The starting design is a helical minibinder of 94 residues, and it has no well-defined position on its target, a thioredoxin-like fold domain-containing protein from Paenibacillaceae. All structures and outcomes here are computed, and none has been checked by experiment.

Target sequence: MLIEVVSAGPGCSICQKALKLVKQVAVEFPQIEIRELHVVEQFERLQELNIFSAGAILINGKAEFGSLPSLPKLRDRVFELLN

Starting binder sequence: SPMREMFREMLVPVNRAFRILGRIMDKLDDPGISRGDVDDVRDDLEELEDIFRELDRLLRELVRKFPKQRPAKRFMEFLIGQARDLYREYKSQL

Computed backbone of the complex, before any changes:
Amino acid sequence: MLIEVVSAGPGCSICQKALKLVKQVAVEFPQIEIRELHVVEQFERLQELNIFSAGAILINGKAEFGSLPSLPKLRDRVFELLN
Amino acid sequence: SPMREMFREMLVPVNRAFRILGRIMDKLDDPGISRGDVDDVRDDLEELEDIFRELDRLLRELVRKFPKQRPAKRFMEFLIGQARDLYREYKSQL
């Protein structure tokens, strides 16, 4: 399972919060890979996917959260997609 | 691409704004905040006002140079809006 977080860079507080949540869930699910999608470097892909939110979370290439979810909500969605 | 280069340039003042906002948050969350810390926060809020004026100018240039790139405009507007909402919140606490 690949989880990607849309990032505007290290100064983006909402991006860092999203990364922290995804890392917390990944502790429980060792099959999770985590990547940052930097908006400048991935702009064409994000434009094609119509994703324009800093801290957006993609799971297996699909936008799942456009705003920061609660930890339980993220965990439950990950569990659902793995089973 | 020229649009991507300009977008990258605009992220410099955006990320500076977020860094200053993080500094303000740390001071306002400290129960031992001094009068000097409050003065520093006021100075930081004034710097943010200058940064937002620069970002408004750059956003107008982005739209002028790349008028068909609506997704780029929307994303930059969202980033600036996130920073501006935090600025308004912290200013209201003073």

Each mutant makes one substitution in the incumbent, the best design so far, and is compared with it. Substitutions always refer to the binder.

The first mutant is F75M, which exchanges an aromatic ring in helix 3 for a flexible side chain. Without a reliable starting pose, Phe75 has no contacts to assign. Upon F75M, the complex is predicted to form more readily, and this mutant becomes the incumbent. Met75 nestles against the target's Phe43, Leu46 and Phe52, a hydrophobic patch that it probably follows better than a rigid ring can.

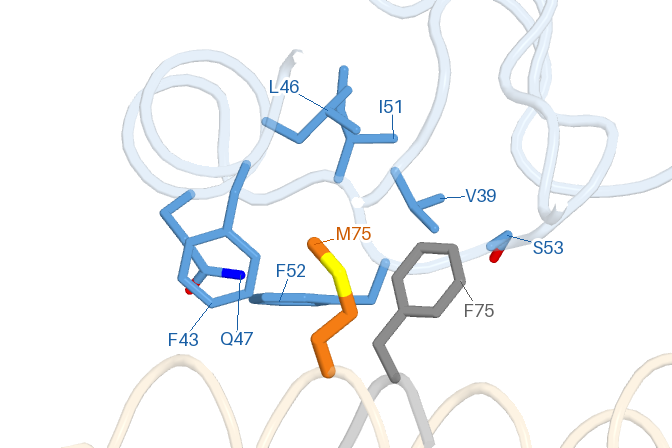
F75M beside target Phe43, Leu46 and Phe52, with the old side chain gray, the new one orange and target residues blue. Only one of the repeated predictions is pictured each time, with dashes for its possible hydrogen bonds; the discussion ignores those that don't recur across predictions.

M25R puts a positive charge in helix 1, where Met25 rests against the target's Lys17. Predicted binding worsens sharply, and the substitution is dropped. The binder no longer has a dependable pose, plausibly because arginine and lysine repel each other.

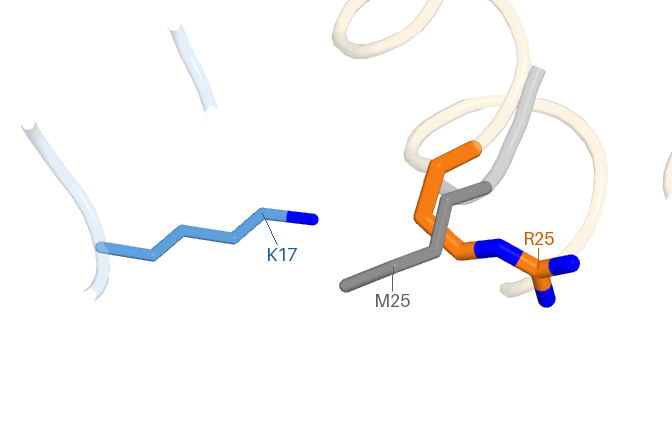
M25R beside target Lys17.

F18D replaces a helix 1 residue that touches target Ile14 and Ala54 and makes a backbone hydrogen bond to Ser13. The substitution greatly lowers predicted affinity. No clear placement emerges; aspartate likely removes hydrophobic cover and brings a charge to a nonpolar surface.

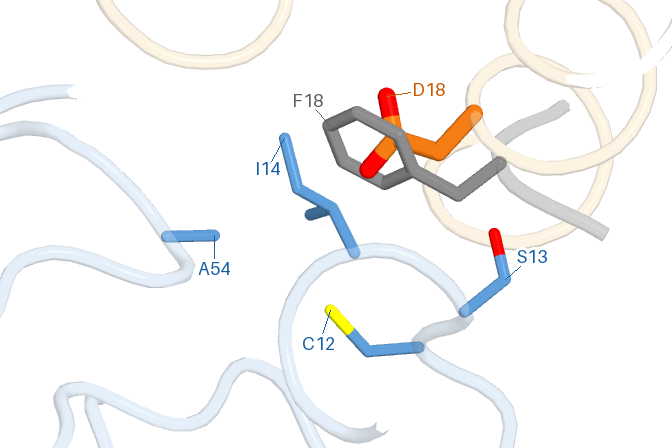
F18D with target Cys12, Ser13, Ile14 and Ala54.

Q82N shortens Gln82 in helix 3, which lies against target Ser53 and Ala54 and hydrogen bonds to the Ala54 backbone. In this mutant, modelled binding is far weaker than in the incumbent. The pose becomes uncertain. Asparagine keeps the amide but, one carbon shorter, may be unable to reach its partner.

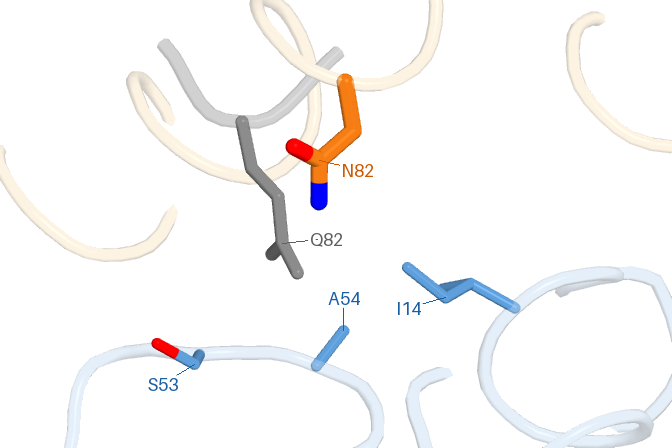
Q82N near target Ile14, Ser53 and Ala54.

N15F alters Asn15 in helix 1, which hydrogen bonds to the backbone of target Ala8 and fits against Ala8, Gly11 and Cys12. Upon N15F, the complex is expected to form much less readily. The binder finds no settled position, perhaps because the ring is bulky for this loop and cannot replace the hydrogen bond.

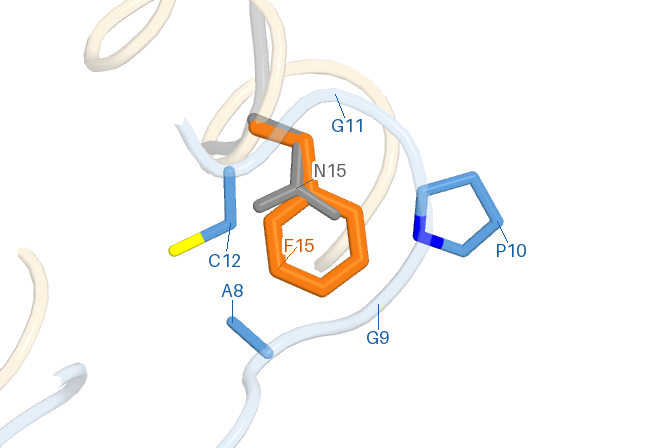
N15F laid onto the earlier design's pose, beside the target loop from Ala8 to Cys12.

R19Q removes the charge from Arg19, a helix 1 residue that only grazes target Gly11 and Ser13. Predicted binding holds about level, so the incumbent stays. Gln19 brushes the same two residues, suggesting that neither side chain contributes much.

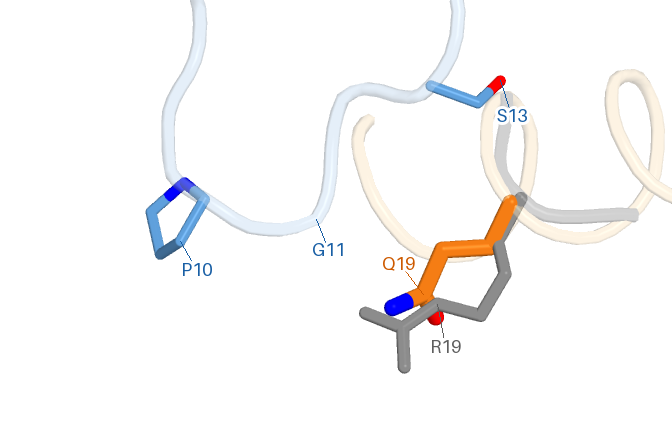
R19Q near target Pro10, Gly11 and Ser13.

F18Y adds a hydroxyl to Phe18, the helix 1 ring lying against target Ile14 and Ala54. This lowers computed affinity, and phenylalanine stays. The mutant cannot be placed reliably. Together with the larger loss for aspartate, that suggests a site unsuited to polar groups.

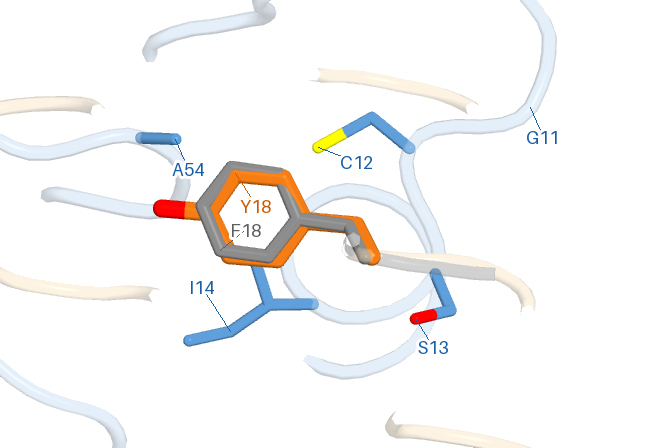
F18Y laid onto the earlier design's pose, near target Cys12, Ser13, Ile14 and Ala54.

F78N puts a small amide in helix 3, where Phe78 leans on target Phe52 and Ser53. In this mutant, predicted binding is stronger, and F78N is carried forward. Asn78 still touches Phe52 and adds hydrogen bonds to its backbone and to Ser53. It appears to satisfy polar groups in the loop that a ring could only cover.

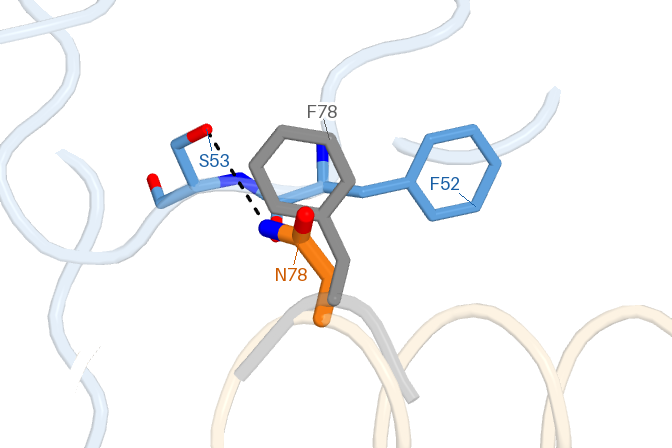
F78N beside target Phe52 and Ser53.

N78H then replaces that asparagine, with its hydrogen bonds to target Phe52 and Ser53. Upon N78H, the modelled complex forms about as readily, and Asn78 is retained. His78 keeps the Phe52 contact and the Ser53 bond but lacks the backbone bond. Elsewhere, binder Phe18 gains contact with target Ala54, while binder Arg74 loses a hydrogen bond to target Asn50. These changes may roughly offset one another.

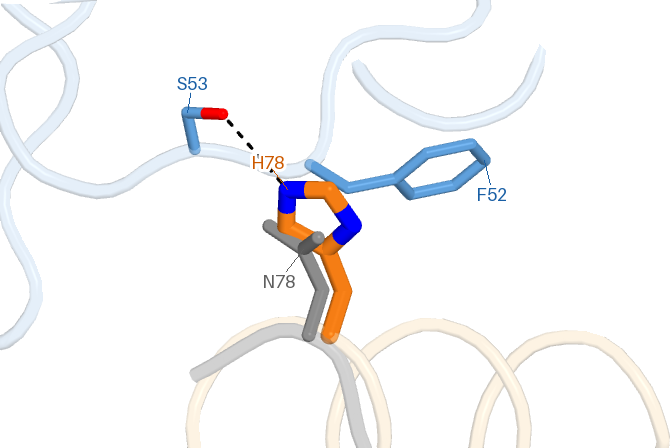
N78H beside target Phe52 and Ser53.

Q82I brings a branched hydrocarbon to helix 3 in place of the glutamine that touches target Ser53 and bonds to the Ala54 backbone. Computed binding worsens greatly. No trustworthy pose remains. Isoleucine's side chain cannot hydrogen bond, so this result and Q82N together imply that both the amide and its reach matter.

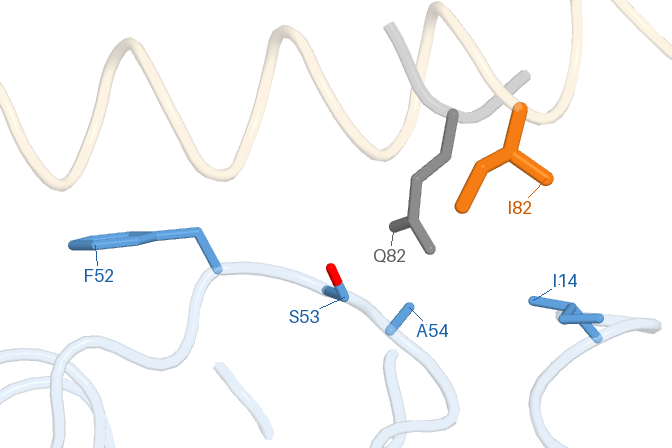
Q82I among target Ile14, Phe52, Ser53 and Ala54.

M25E places a negative charge in helix 1, where Met25 contacts target Lys17. The substitution raises predicted affinity by a large margin and joins the incumbent. Glu25 forms a salt bridge with Lys17, and binder Asn15 gains contact with target Gly9. Charge complementarity would explain the opposite effects of glutamate and arginine at this position.

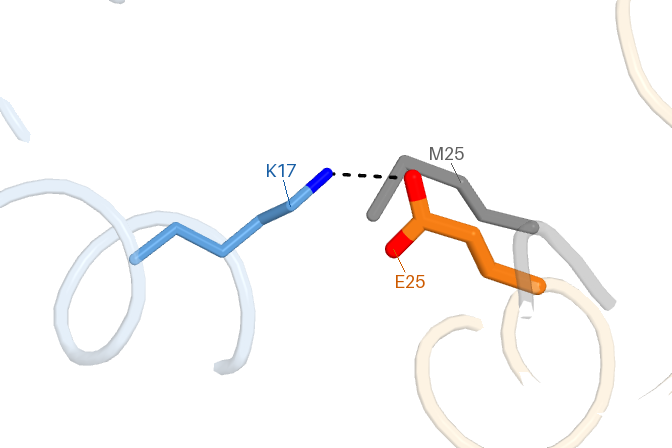
M25E beside target Lys17.

F7Y adds a hydroxyl to Phe7, which sits early in helix 1 against target Val40. In this mutant, binding is predicted to be far weaker than in the incumbent. Yet Tyr7 touches target Val39, Val40 and Phe43, and binder Arg8 gains a salt bridge to target Glu41, although binder Asn15 loses its Gly9 contact. The contacts do not explain so large a loss; one possibility is the cost of burying a hydroxyl among nonpolar groups.

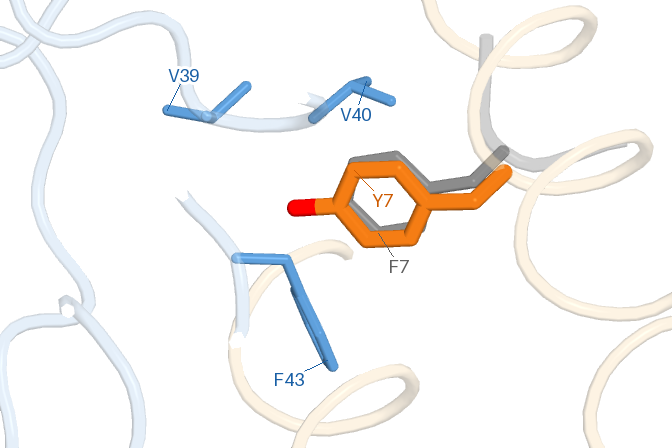
F7Y with target Val39, Val40 and Phe43.

R4K exchanges one positive residue for another near the start of helix 1, where Arg4 touches target Val40 and forms a salt bridge with Glu44. Upon R4K, the complex is predicted to form more readily, making this the new incumbent. Lys4 has the same interactions, so the contacts leave the gain unexplained.

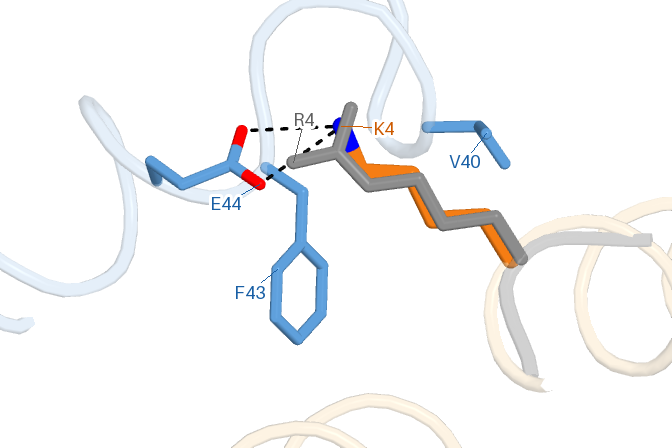
R4K near target Val40, Phe43 and Glu44.

N15F returns on the updated incumbent, whose Asn15 hydrogen bonds from helix 1 to the backbones of target Ala8 and Cys12 and touches Gly9 and Gly11. Predicted binding again worsens sharply. This time Phe15 can be placed, against Ala8, Gly9 and Gly11, but both hydrogen bonds are gone. Binder Phe18 also loses its backbone bond to target Ser13. A new contact between binder Pro71 and target Phe52 apparently cannot make up for the missing polar interactions.

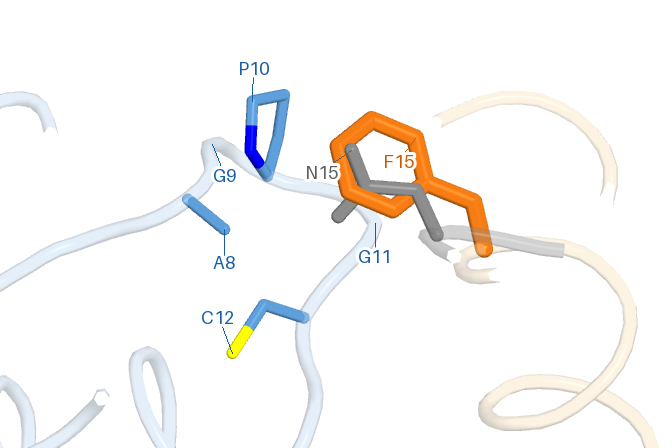
N15F beside the target loop from Ala8 to Cys12.

P71G removes the ring of Pro71 in helix 3, which meets target Phe43 and Gln47. This leaves computed affinity essentially unchanged, and proline stays. Gly71 only skims Phe43, Gln47 and Phe52, so close packing here seems dispensable.

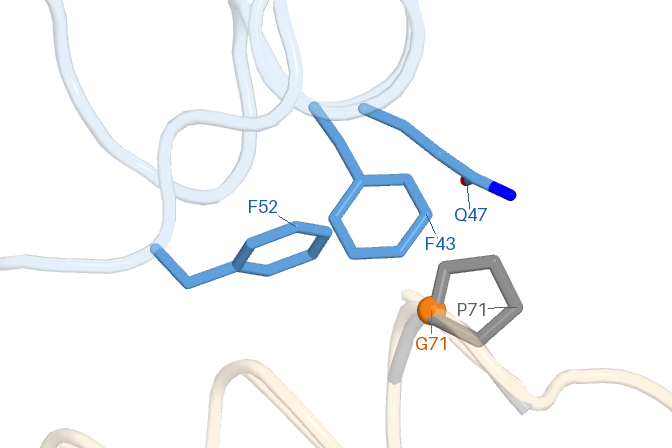
P71G near target Phe43, Gln47 and Phe52.

A72M lengthens the next residue in helix 3, Ala72, which touches target Phe43. In this mutant, modelled binding is about as strong as in the incumbent, which stands. Met72 also touches Phe43, and binder Met75 gains contacts with target Val39 and Phe43, but binder Met3 loses its contact with Phe43. The added bulk seems simply to redistribute the packing.

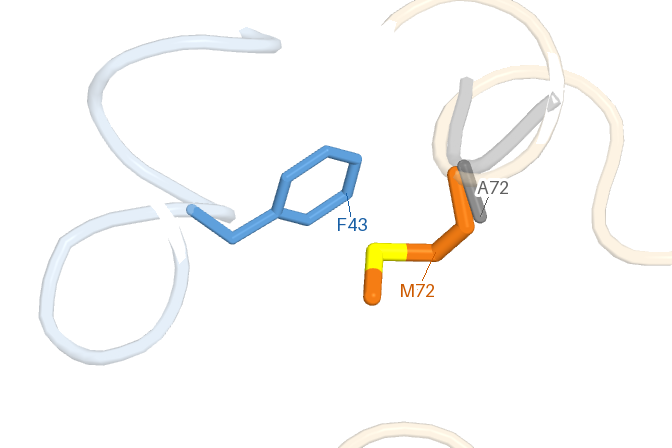
A72M beside target Phe43.

K4Q neutralizes Lys4, the helix 1 residue that lies against target Val40 and pairs with Glu44. Upon K4Q, the complex is expected to form less readily, so lysine is kept. Gln4 still touches Val40, and binder Phe7 gains contact with target Phe43, but the salt bridge disappears. Both arginine and lysine supply that bridge, and its loss is the likely cost.

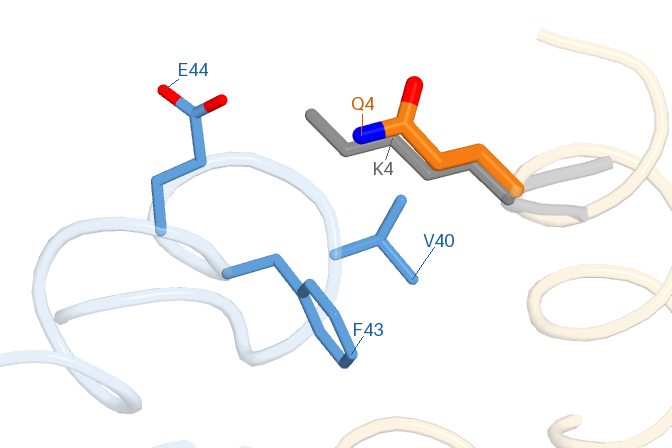
K4Q near target Val40, Phe43 and Glu44.

F7M trades the helix 1 ring resting on target Val40 for a flexible chain. Predicted binding improves, and the mutant becomes the incumbent. Met7 reaches both Val40 and Phe43. Binder Lys4 adds a hydrogen bond to the Val40 backbone and packing against target Glu44, and binder Leu11 meets Val40, though binder Phe18 loses its backbone bond to target Ser13. Methionine may let the helix settle more snugly, without the polar tip that tyrosine brings.

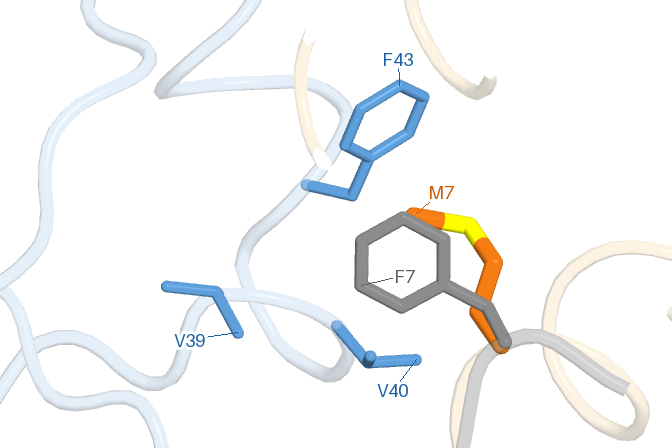
F7M with target Val39, Val40 and Phe43.

P71N introduces an amide in helix 3, where Pro71 now contacts target Phe43, Gln47 and Phe52. The substitution keeps predicted affinity about the same and is not adopted. Asn71 preserves those contacts and adds a hydrogen bond to Gln47, which may be worth little more than the bonds to water it replaces.

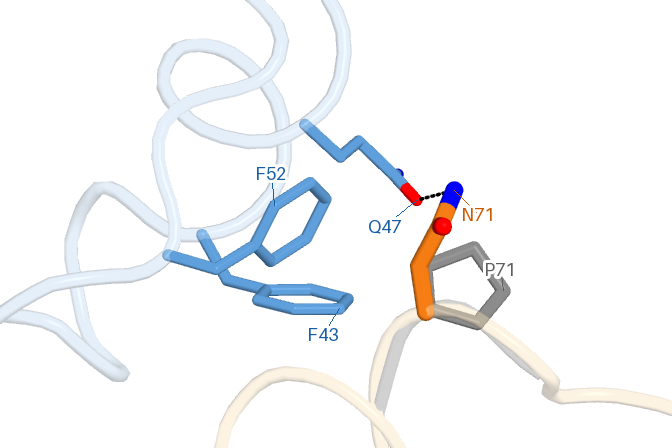
P71N near target Phe43, Gln47 and Phe52.

The best design overall carries R4K, F7M, M25E, F75M and F78N. It has a well-defined modelled interface and is predicted to bind far better than the starting design.

Final binder sequence: SPMKEMMREMLVPVNRAFRILGRIEDKLDDPGISRGDVDDVRDDLEELEDIFRELDRLLRELVRKFPKQRPAKRMMENLIGQARDLYREYKSQL

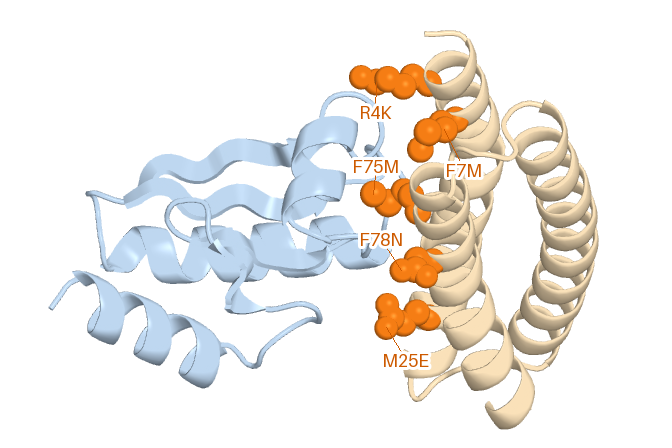
The whole final complex, with the target pale blue, the binder pale orange and side chains that differ from the start as orange spheres.

For this target, the predictions favor a binder that covers hydrophobic surface with helices 1 and 3. Flexible methionines at binder positions 7 and 75 suit the patch formed by target Val39, Val40, Phe43, Leu46 and Phe52, with binder Met3, Leu11 and Leu79 alongside. Position 18 favors a nonpolar ring against target Cys12 and Ile14.

The target's loops favor hydrogen bonding partners of suitable length: binder Asn15 for the backbone of Ala8, Gly11 and Cys12, binder Gln82 for that of Ala54, and asparagine or histidine at position 78 beside Phe52 and Ser53. Charges do best when paired, with binder Glu25 facing target Lys17 and a positive residue at position 4, preferably lysine, facing target Glu44.

Binder positions 19, 71 and 72 tolerate the substitutions tried without benefiting from them. The predictions argue against a positive charge at 25, neutral glutamine at 4, tyrosine at 7, polar groups at 18, a bulky ring at 15, and shortening or removing the amide side chain at 82.